# Fitting a minibinder to a secreted tick protein

The surface this binder covers consists of a helix, the strands beside it and the loops on either side. It belongs to a putative conserved secreted protein from Ixodes, and the binder is a 94-residue miniprotein. All complexes here are modelled, so contacts and binding outcomes are predictions, not measurements.

Target sequence: MAGLSSFLLVAAGALMTASAQEGQDCSCLVLVEDAAGQATLYEKSTTVLGSLCTDADYDFCADLCKNEMKQFSDTLDSKVVPFNTTVGQTLCERAKRKVTDGTLKLGVSVCHQDVREAGVENKQKLCCDEEARYVDC

Starting binder: NEYKKLLEERIKQLDLSPEIIELLIELVNTDDEEEIRELKNQIFEQKKEEKGIVYEGEGEPEAFDDVIDYVKNKPLESESDVNKKVSYIQFFLQ

Structure prediction before any mutation:
């Protein structure tokens, strides 16, 4: 089911057009956390017409991001075509460090404010070796 | 009703191909479940064709189903409702 999944497009966008849109009112982030700390692996942003950067606008942004991240699959083995790679491998290449039993979390930011965790986690942990290879935990 | 016209106008302003815009306009104006399903498939396949991305697997991703559901089934009673639907479309398809 790999269609135009928003997560796969986000990962593919990171490989092709990873920069966030200027003046972003709503940002969705893929975060990884392990014993060594937390890091942002990916960010996708959009403009929301009429946003006033309020808590209500955060709530809408969070809902949008949760919907986008529903393709945050139960397995990181999912292929990202036409790129000869997987979701897990794409994330490891962005981590730029070893990751041990990393918890993948959704982060949300409105209007470039502080990132807040949205309470959504991938069921599968992420493990990356020192060469940025996606490996079994 | 007047918000449906506004939604159509704002969809036409998105940075999307004319083909996808036409399909989205038909989607907004269709109440038949089978036609909605067909339009959803067509929009998804057209986007794949334009991006040159070939996905392994079957059917549409769950996130796209939810975008279509949001566009068709959430209230359309204010300009804010229009903007929210446009934001979903823009984020997923643009």
């Amino acid at each position: 089911m790999a269609g135009l999944s928003s997560f796969l497009l986000v990962a593919a966008g990171a490989l092709m057009t990873a920069s966030a849109q200027e003046g972003q009112d709503c940002s969705c982030l893929v975060l990884v956390e392990d014993a060594a700390g937390q890091a942002t692996l990916y960010e996708k942003s959009t403009t929301v017409l009429g946003s006033l950067c309020t808590d209500a606008d955060y709530d809408f942004c969070a809902d949008l991001c949760k919907n986008e991240m529903k393709q945050f699959s139960d397995t990181l083995d999912s292929k990202v075509v036409p790129f000869n790679t997987t979701v897990g491998q794409t994330l490891c290449e962005r981590a730029k460090r070893k990751v041990t039993d990393g918890t993948l979390k959704l982060g949300v930011s409105v209007c470039h404010q502080d990132v807040r965790e949205a309470g959504v986690e991938n069921k599968q942990k992420l493990c990356c070796d020192e060469e940025a290879r996606y490996v079994d935990c | 009703n007047e918000y449906k016209k506004l939604l159509e106008e704002r969809i036409k302003q998105l940075d999307l191909s004319p083909e996808i815009i036409e399909l989205l306009i038909e989607l907004v104006n269709t109440d038949d479940e089978e036609e909605i399903r067909e339009l959803k498939n067509q929009i998804f396949e057209q986007k794949k064709e334009e991006k040159g991305i070939v996905y392994e697997g079957e059917g549409e991703p769950e996130a796209f189903d939810d975008v279509i559901d949001y566009v068709k089934n959430k209230p359309l009673e204010s300009e804010s409702d229009v903007n929210k639907k446009v934001s979903y479309i823009q984020f997923f398809l643009q």

Each trial mutates the working design, meaning the best binder so far. Residues belong to the binder unless marked as the target's.

## Helix 5 and the target's helix and strands

Q: Trial 1 makes Y70→W and N83→M. Y70, in helix 4, grazes target F60, while N83, in helix 5, rests against target L49 and hydrogen-bonds to its backbone. Is this variant predicted to outperform the starting design?

A: No, it is predicted to underperform badly. W70 settles against target F60, and M83 still touches target L49 but loses the hydrogen bond. Methionine's lack of an amide may matter, although S87 picks up a bond to that backbone and the bulkier W70 could also be responsible.

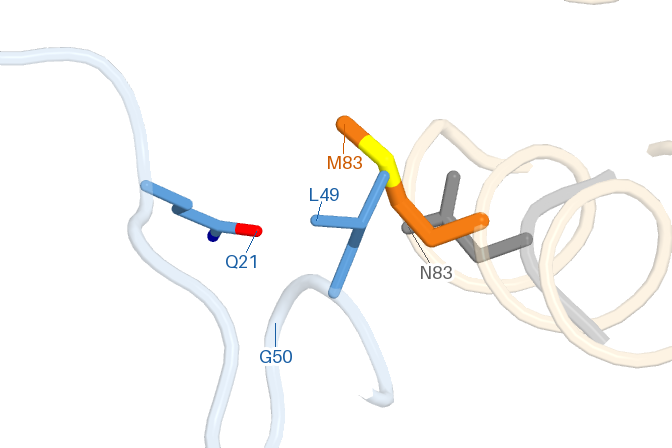
N83→M beside target Q21, L49 and G50, with the old side chain gray, the new one orange and target residues blue. Each close-up shows one of several predicted models, with close polar atoms joined by dashes; the description keeps to bonds found in a majority of the models.

Q: Trial 2 introduces K48→L and N83→Y. K48, in helix 3, has no lasting target contact, and N83 bonds to the backbone of target L49. Is binding predicted to drop?

A: Yes, it is predicted to drop. The binder shifts, L48 brushes target P82, and Y83 lies against target L49 and G50 without the hydrogen bond. Both replacements of N83 lose this bond, suggesting that the target's loop suits a short polar partner, though neither is tested alone.

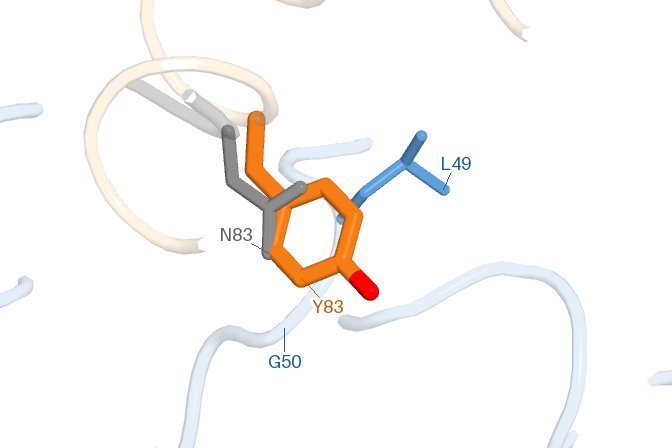
N83→Y beside target L49 and G50.

Q: Trial 3 makes F92→L at a helix 5 position with no consistent target contact. Would you expect a stronger or weaker binder?

A: Weaker, by prediction. L92 just reaches target E68, and the binder shifts, bringing Y70 against target F60 and S87 against target V48. These contacts do not explain the loss.

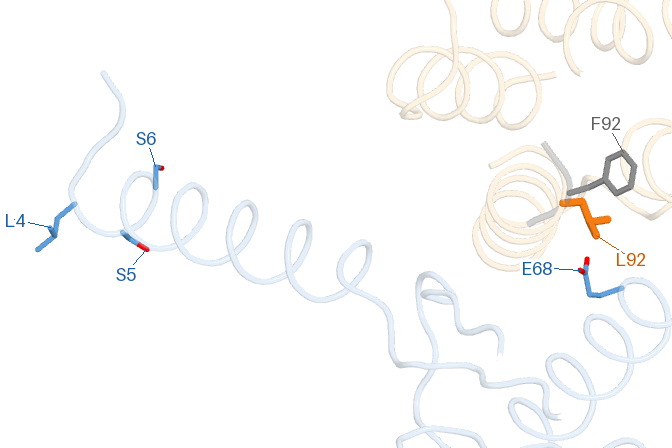
F92→L with target L4, S5, S6 and E68.

Q: Trial 4 pairs E60→I with F91→W. E60, in helix 4, has no regular partner on the target. F91, in helix 5, occupies a pocket between target strand residues C28, K44, S45 and T46 and target helix residues L64 and E68, with a backbone hydrogen bond to target K44. Is a gain of affinity predicted?

A: No, predicted affinity falls sharply. W91 touches the same residues, but the binder moves, and a hydrogen bond to target E68 replaces the one to target K44. The larger ring may not fit without displacing the helix, though E60→I could contribute.

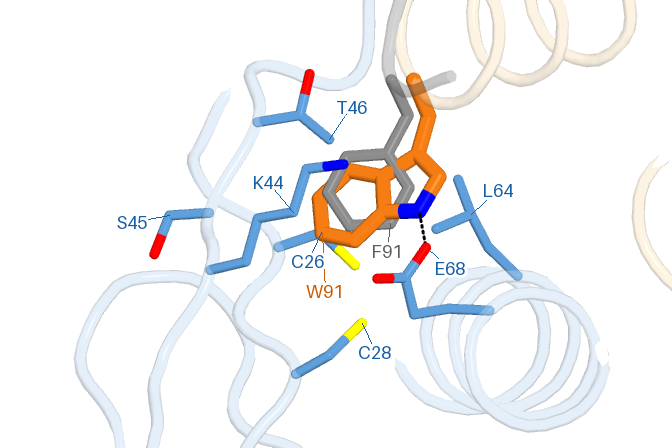
F91→W among target C28, K44, T46, L64 and E68.

Q: Trial 5 combines K84→M and F91→V. K84, in helix 5, leans on target F60, and F91 fills the pocket. Is the variant predicted to bind better than the working design?

A: No, it is predicted to bind far worse. No reliable bound arrangement emerges, so new contacts cannot be assigned. Valine may be too short for the pocket, and its branching near the backbone suits helices poorly, but the loss of lysine's charge is mixed in.

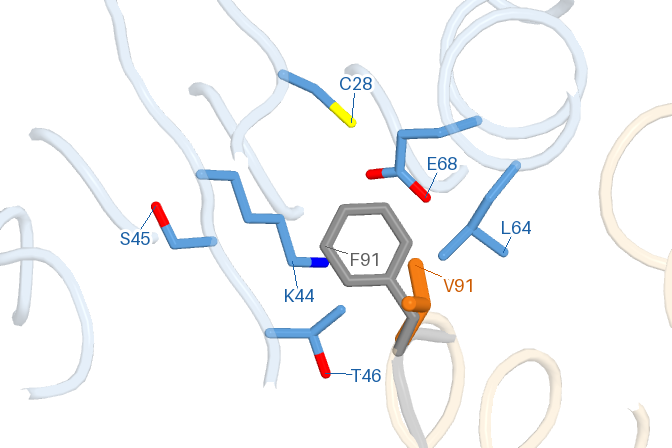
F91→V, with the variant laid onto the earlier design's pose, among target C28, K44, T46, L64 and E68.

Q: Suppose trial 6 introduces Y55→E and F91→I. Y55, in a loop, touches target A2, while F91 sits in the pocket. Does predicted binding fall?

A: Yes, predicted binding falls steeply, and the binder again cannot be placed with confidence. Isoleucine is hydrophobic but branched like valine, so shape may be the problem. Exchanging the loop's aromatic ring for a charge may also hurt.

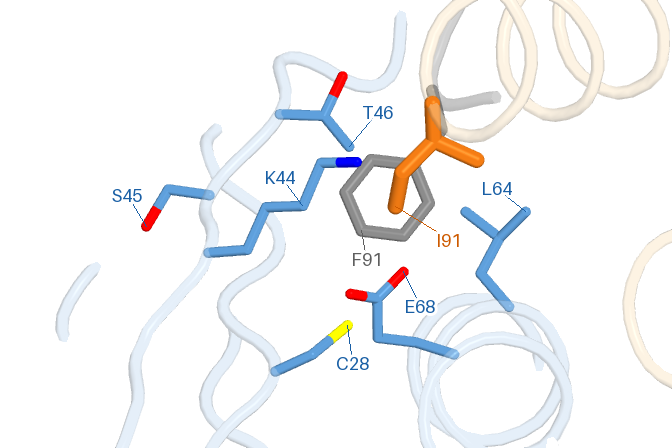
F91→I among target C28, K44, T46, L64 and E68.

## The binder's loop and its neighbouring helices

Q: Trial 7, still on the starting design, makes E56→I. E56 lies in the loop, against target V81. Would you predict stronger or weaker binding?

A: Stronger binding is predicted, and E56→I joins the working design. I56 nestles against target Q71 and V87, and A63 gains a backbone hydrogen bond to target N67. A nonpolar side chain probably suits this partly hydrophobic patch better than a carboxylate, which is costly to take out of water.

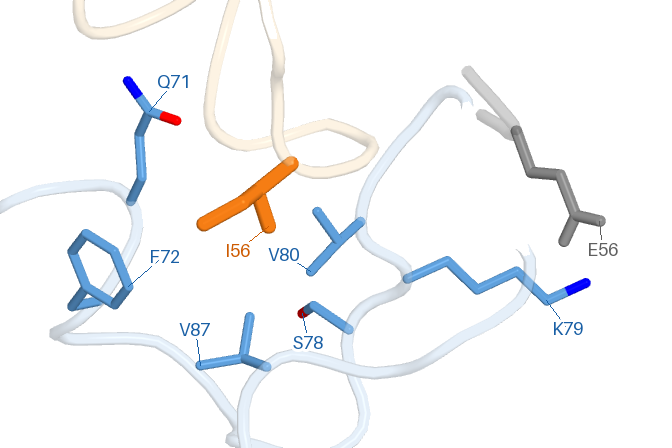
E56→I, with the old binder laid onto the new pose, near target Q71, F72, V80 and V87.

Q: Trial 8 makes Y55→E and K84→R. Y55 now shares a backbone-to-backbone hydrogen bond with target V81, and K84 rests on target F60. Does the pair raise predicted affinity?

A: No, it greatly reduces predicted affinity. R84 stays on target F60 and adds a salt bridge to target D57, but E55 loses its hold on the target, and A63 loses its bond to target N67. Disruption of the loop plausibly outweighs the new salt bridge, although the mutations are not separated.

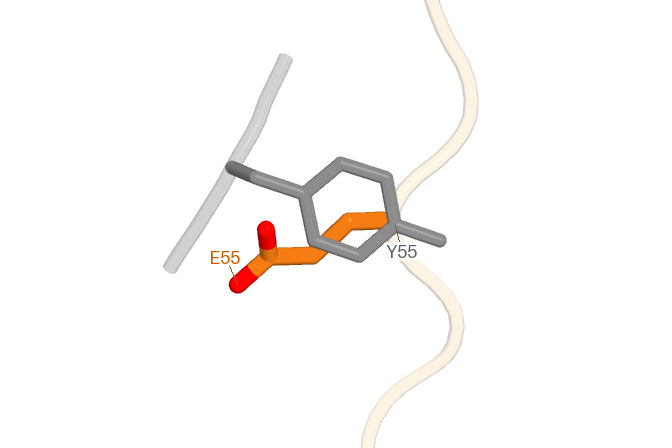
Y55→E, with the old binder laid onto the new pose and no target residue near enough to draw.

Q: Trial 9 makes G59→N in helix 4, where the glycine lightly touches target Q71 and D74. Is it expected to outperform the working design?

A: No, it is expected to underperform. N59 finds no stable partner. Some contacts form elsewhere with target N67, but A63 loses its bond to that residue and F91 loses touch with target S45. Glycine may allow a close approach or backbone shape that asparagine disturbs.

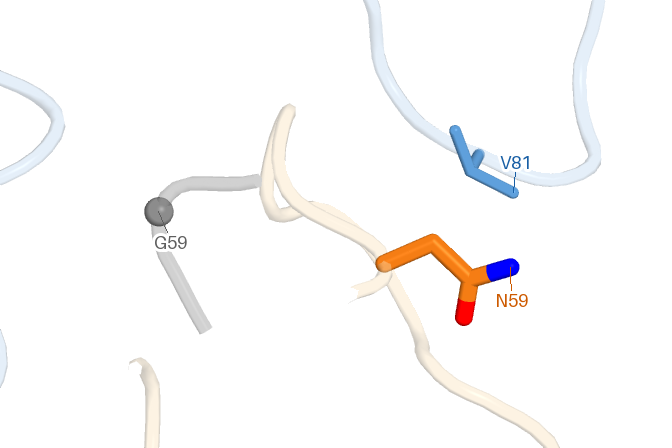
G59→N, with the old binder laid onto the new pose, shown with target V81.

Q: Assume E62→Q and S87→A for trial 10. E62, in helix 4, makes no persistent target contact, and S87, in helix 5, meets target F60. Is binding predicted to drop?

A: No, it is predicted to rise, and both mutations are kept. Q62 remains unengaged and A87 stays on target F60, while I56 gains backbone hydrogen bonds to target S78 and K79. Alanine favors helices and suits an aromatic neighbour, and glutamine removes a charge from an acidic stretch of the binder. Either could account for the gain.

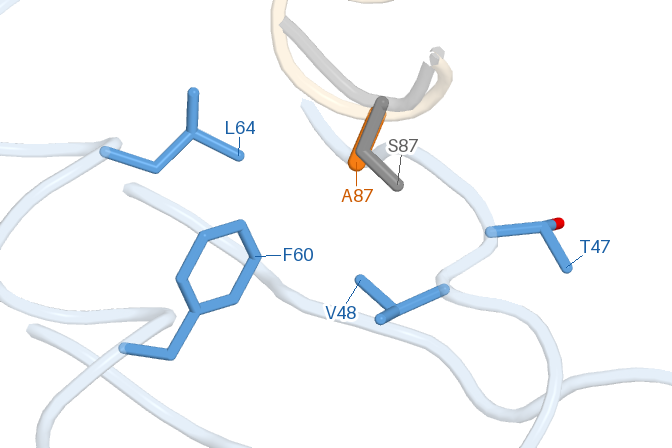
S87→A near target T47, V48, F60 and L64.

Q: Trial 11 makes I53→R, replacing a loop residue that lies against target F83. Is the modelled result a stronger or weaker binder?

A: Neither. Predicted binding is comparable, and the working design keeps I53. R53 only skims target V81 and P82. I56 gains contact with target V87 but loses its bonds to target S78 and K79, and Y55 leaves target V80. The loop may have several similarly favorable ways to sit.

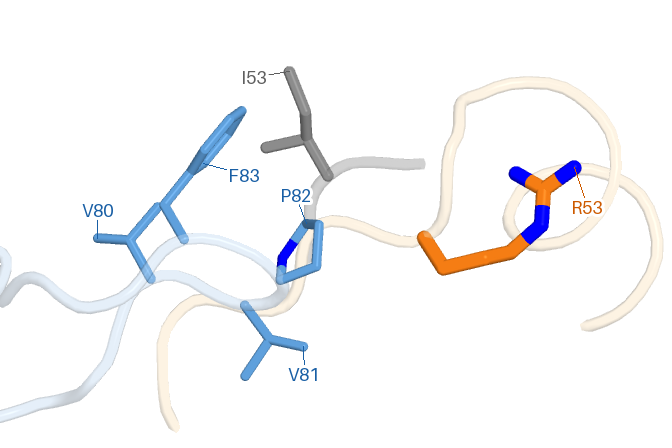
I53→R beside target V80, V81, P82 and F83.

## The pocket and the backbone pairing

Q: Trial 12 pairs E58→Q with F91→R. E58, in helix 4, sits near the like charge of target D74, and F91 occupies the pocket. Is this predicted to be a gain-of-affinity pair?

A: No, a large loss of affinity is predicted. Q58 grazes target Q71 and D74. R91 forms a salt bridge with target E68 and hydrogen-bonds to target T46 and the backbone of target K44, but it also approaches that lysine's positive charge. I56 loses its hold on target K79 and V81, and Q90 its bond to target T46. Placing a charge in this partly nonpolar pocket probably costs more than the new bonds repay, though E58→Q may play a part.

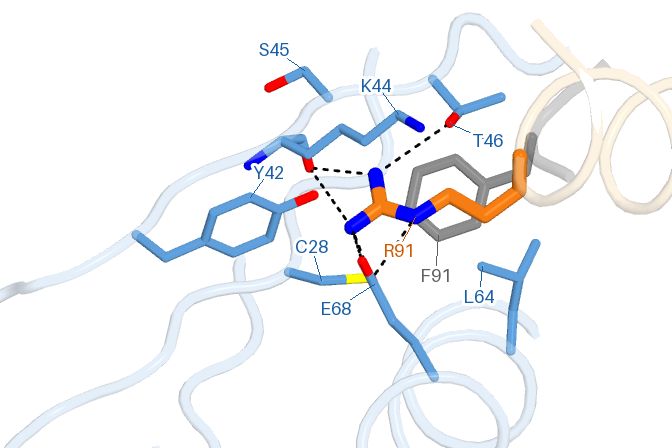
F91→R among target C28, K44, T46, L64 and E68.

Q: Trial 13 makes A87→M and F91→L. A87 touches target F60, one helical turn from F91 in the pocket. Is the variant predicted to surpass the working design?

A: No, it is predicted to fall far short, with no trustworthy placement on the target. Leucine's forked end may fit the pocket poorly, methionine may crowd target F60, or both.

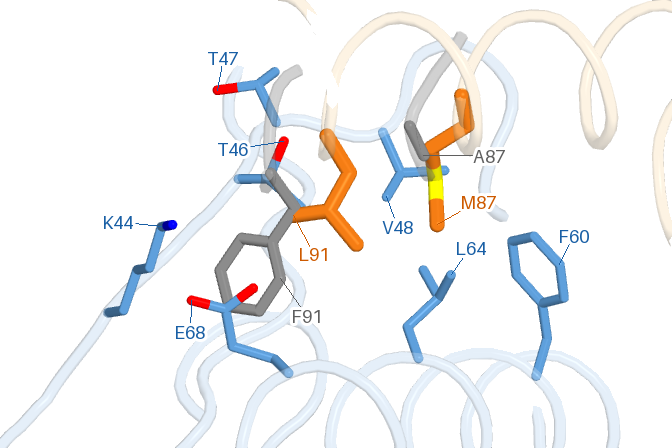
F91→L and A87→M near target K44, T46, V48, F60, L64 and E68.

Q: Trial 14 introduces I56→L. I56 currently touches target V81 and makes backbone hydrogen bonds to target S78 and K79. Is binding expected to decline?

A: No, it is expected to stay level, so I56 remains. L56 keeps the backbone pairing with target K79 and rests against target K79 and V81. This position seems to care more about nonpolar character than about where the side chain branches.

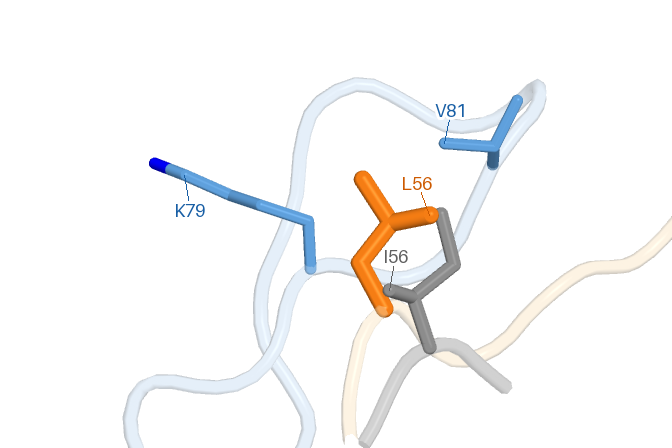
I56→L beside target K79 and V81.

Q: Trial 15 combines V54→T and F91→M. V54, in the loop, pairs its backbone with that of target V81, and F91 fills the pocket. Would you expect stronger or weaker binding?

A: Stronger, by prediction, and both mutations enter the working design. T54 preserves the pairing, and M91 keeps the same pocket neighbours and the backbone bond to target K44. The unchanged contacts do not explain the gain. Flexible, unbranched methionine may follow the pocket more closely, or threonine may suit the loop better.

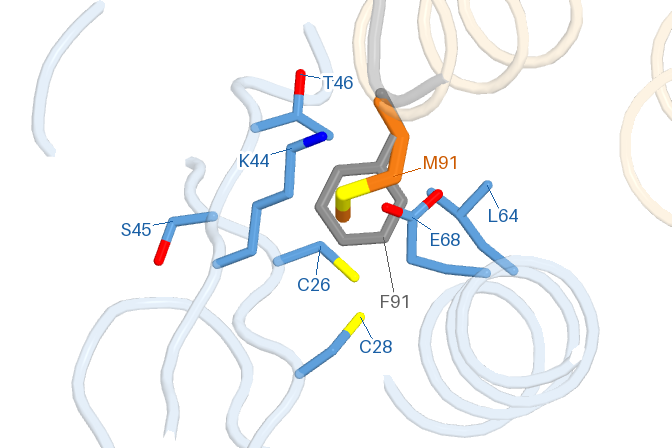
F91→M among target C26, C28, K44, T46, L64 and E68.

Q: Trial 16 makes A87→S and M91→F, restoring two starting residues. A87 touches target F60, and M91 occupies the pocket. Does computed affinity improve?

A: No, computed affinity decreases. S87 and F91 keep the same partners, but Q90 loses its hydrogen bonds to target T46 and T47, and F92 leaves target Q71. Alanine and methionine as a pair appear to seat helix 5 better, though their separate shares are unknown.

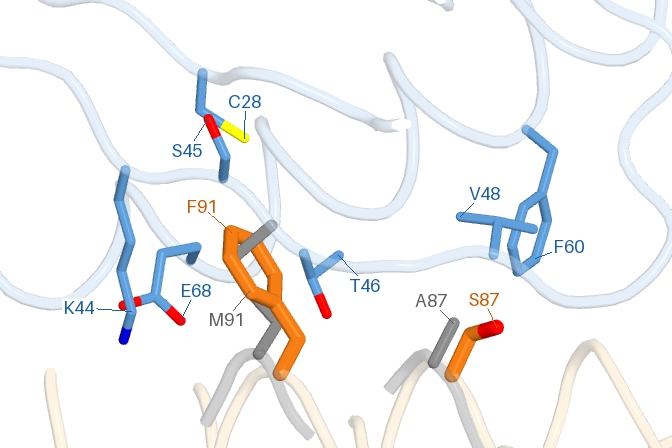
M91→F and A87→S near target C28, K44, T46, V48, F60 and E68.

## The whole interface

The best design is that of trial 15. It carries V54→T, E56→I, E62→Q, S87→A and F91→M, and is predicted to bind far better than the start.

Final binder: NEYKKLLEERIKQLDLSPEIIELLIELVNTDDEEEIRELKNQIFEQKKEEKGITYIGEGEPQAFDDVIDYVKNKPLESESDVNKKVAYIQMFLQ

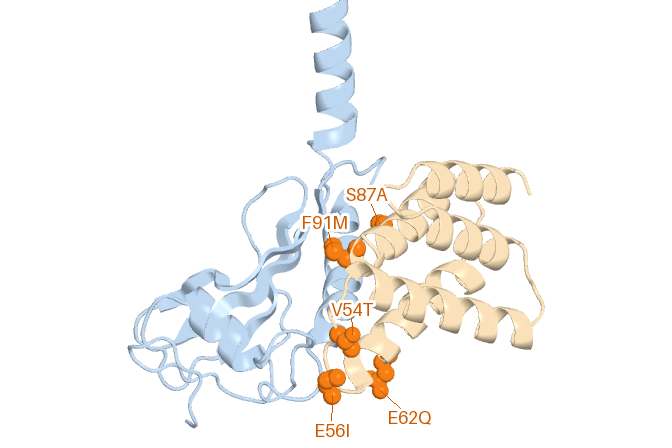
The final complex, with the target pale blue, the binder pale orange and side chains that differ from the start as orange spheres.

The predictions favor a helix that places methionine at position 91, between the target's strands and helix, with phenylalanine as a workable alternative. Variants with tryptophan, arginine, valine, isoleucine or leucine there all fare far worse, although each carries a second mutation. Along the same helix, the favored design has a small alanine at 87 joining K84 and Y88 on target F60. It uses the amides of N83 and Q90 to bond to target L49, T46 and T47, and keeps phenylalanine over leucine at 92.

The binder's loop supplies the other grip, with positions 54 and 56 pairing backbones with target V81 and K79. Here the predictions favor isoleucine or leucine at 56 and retaining Y55 against target F72 and V80, while avoiding glutamate at either position. In helix 4, they favor glycine over asparagine at 59, and the best design retains the salt bridge from D66 to target K70. Overall, they favor well-fitted nonpolar side chains and intact backbone hydrogen bonds over new salt bridges that come at their expense.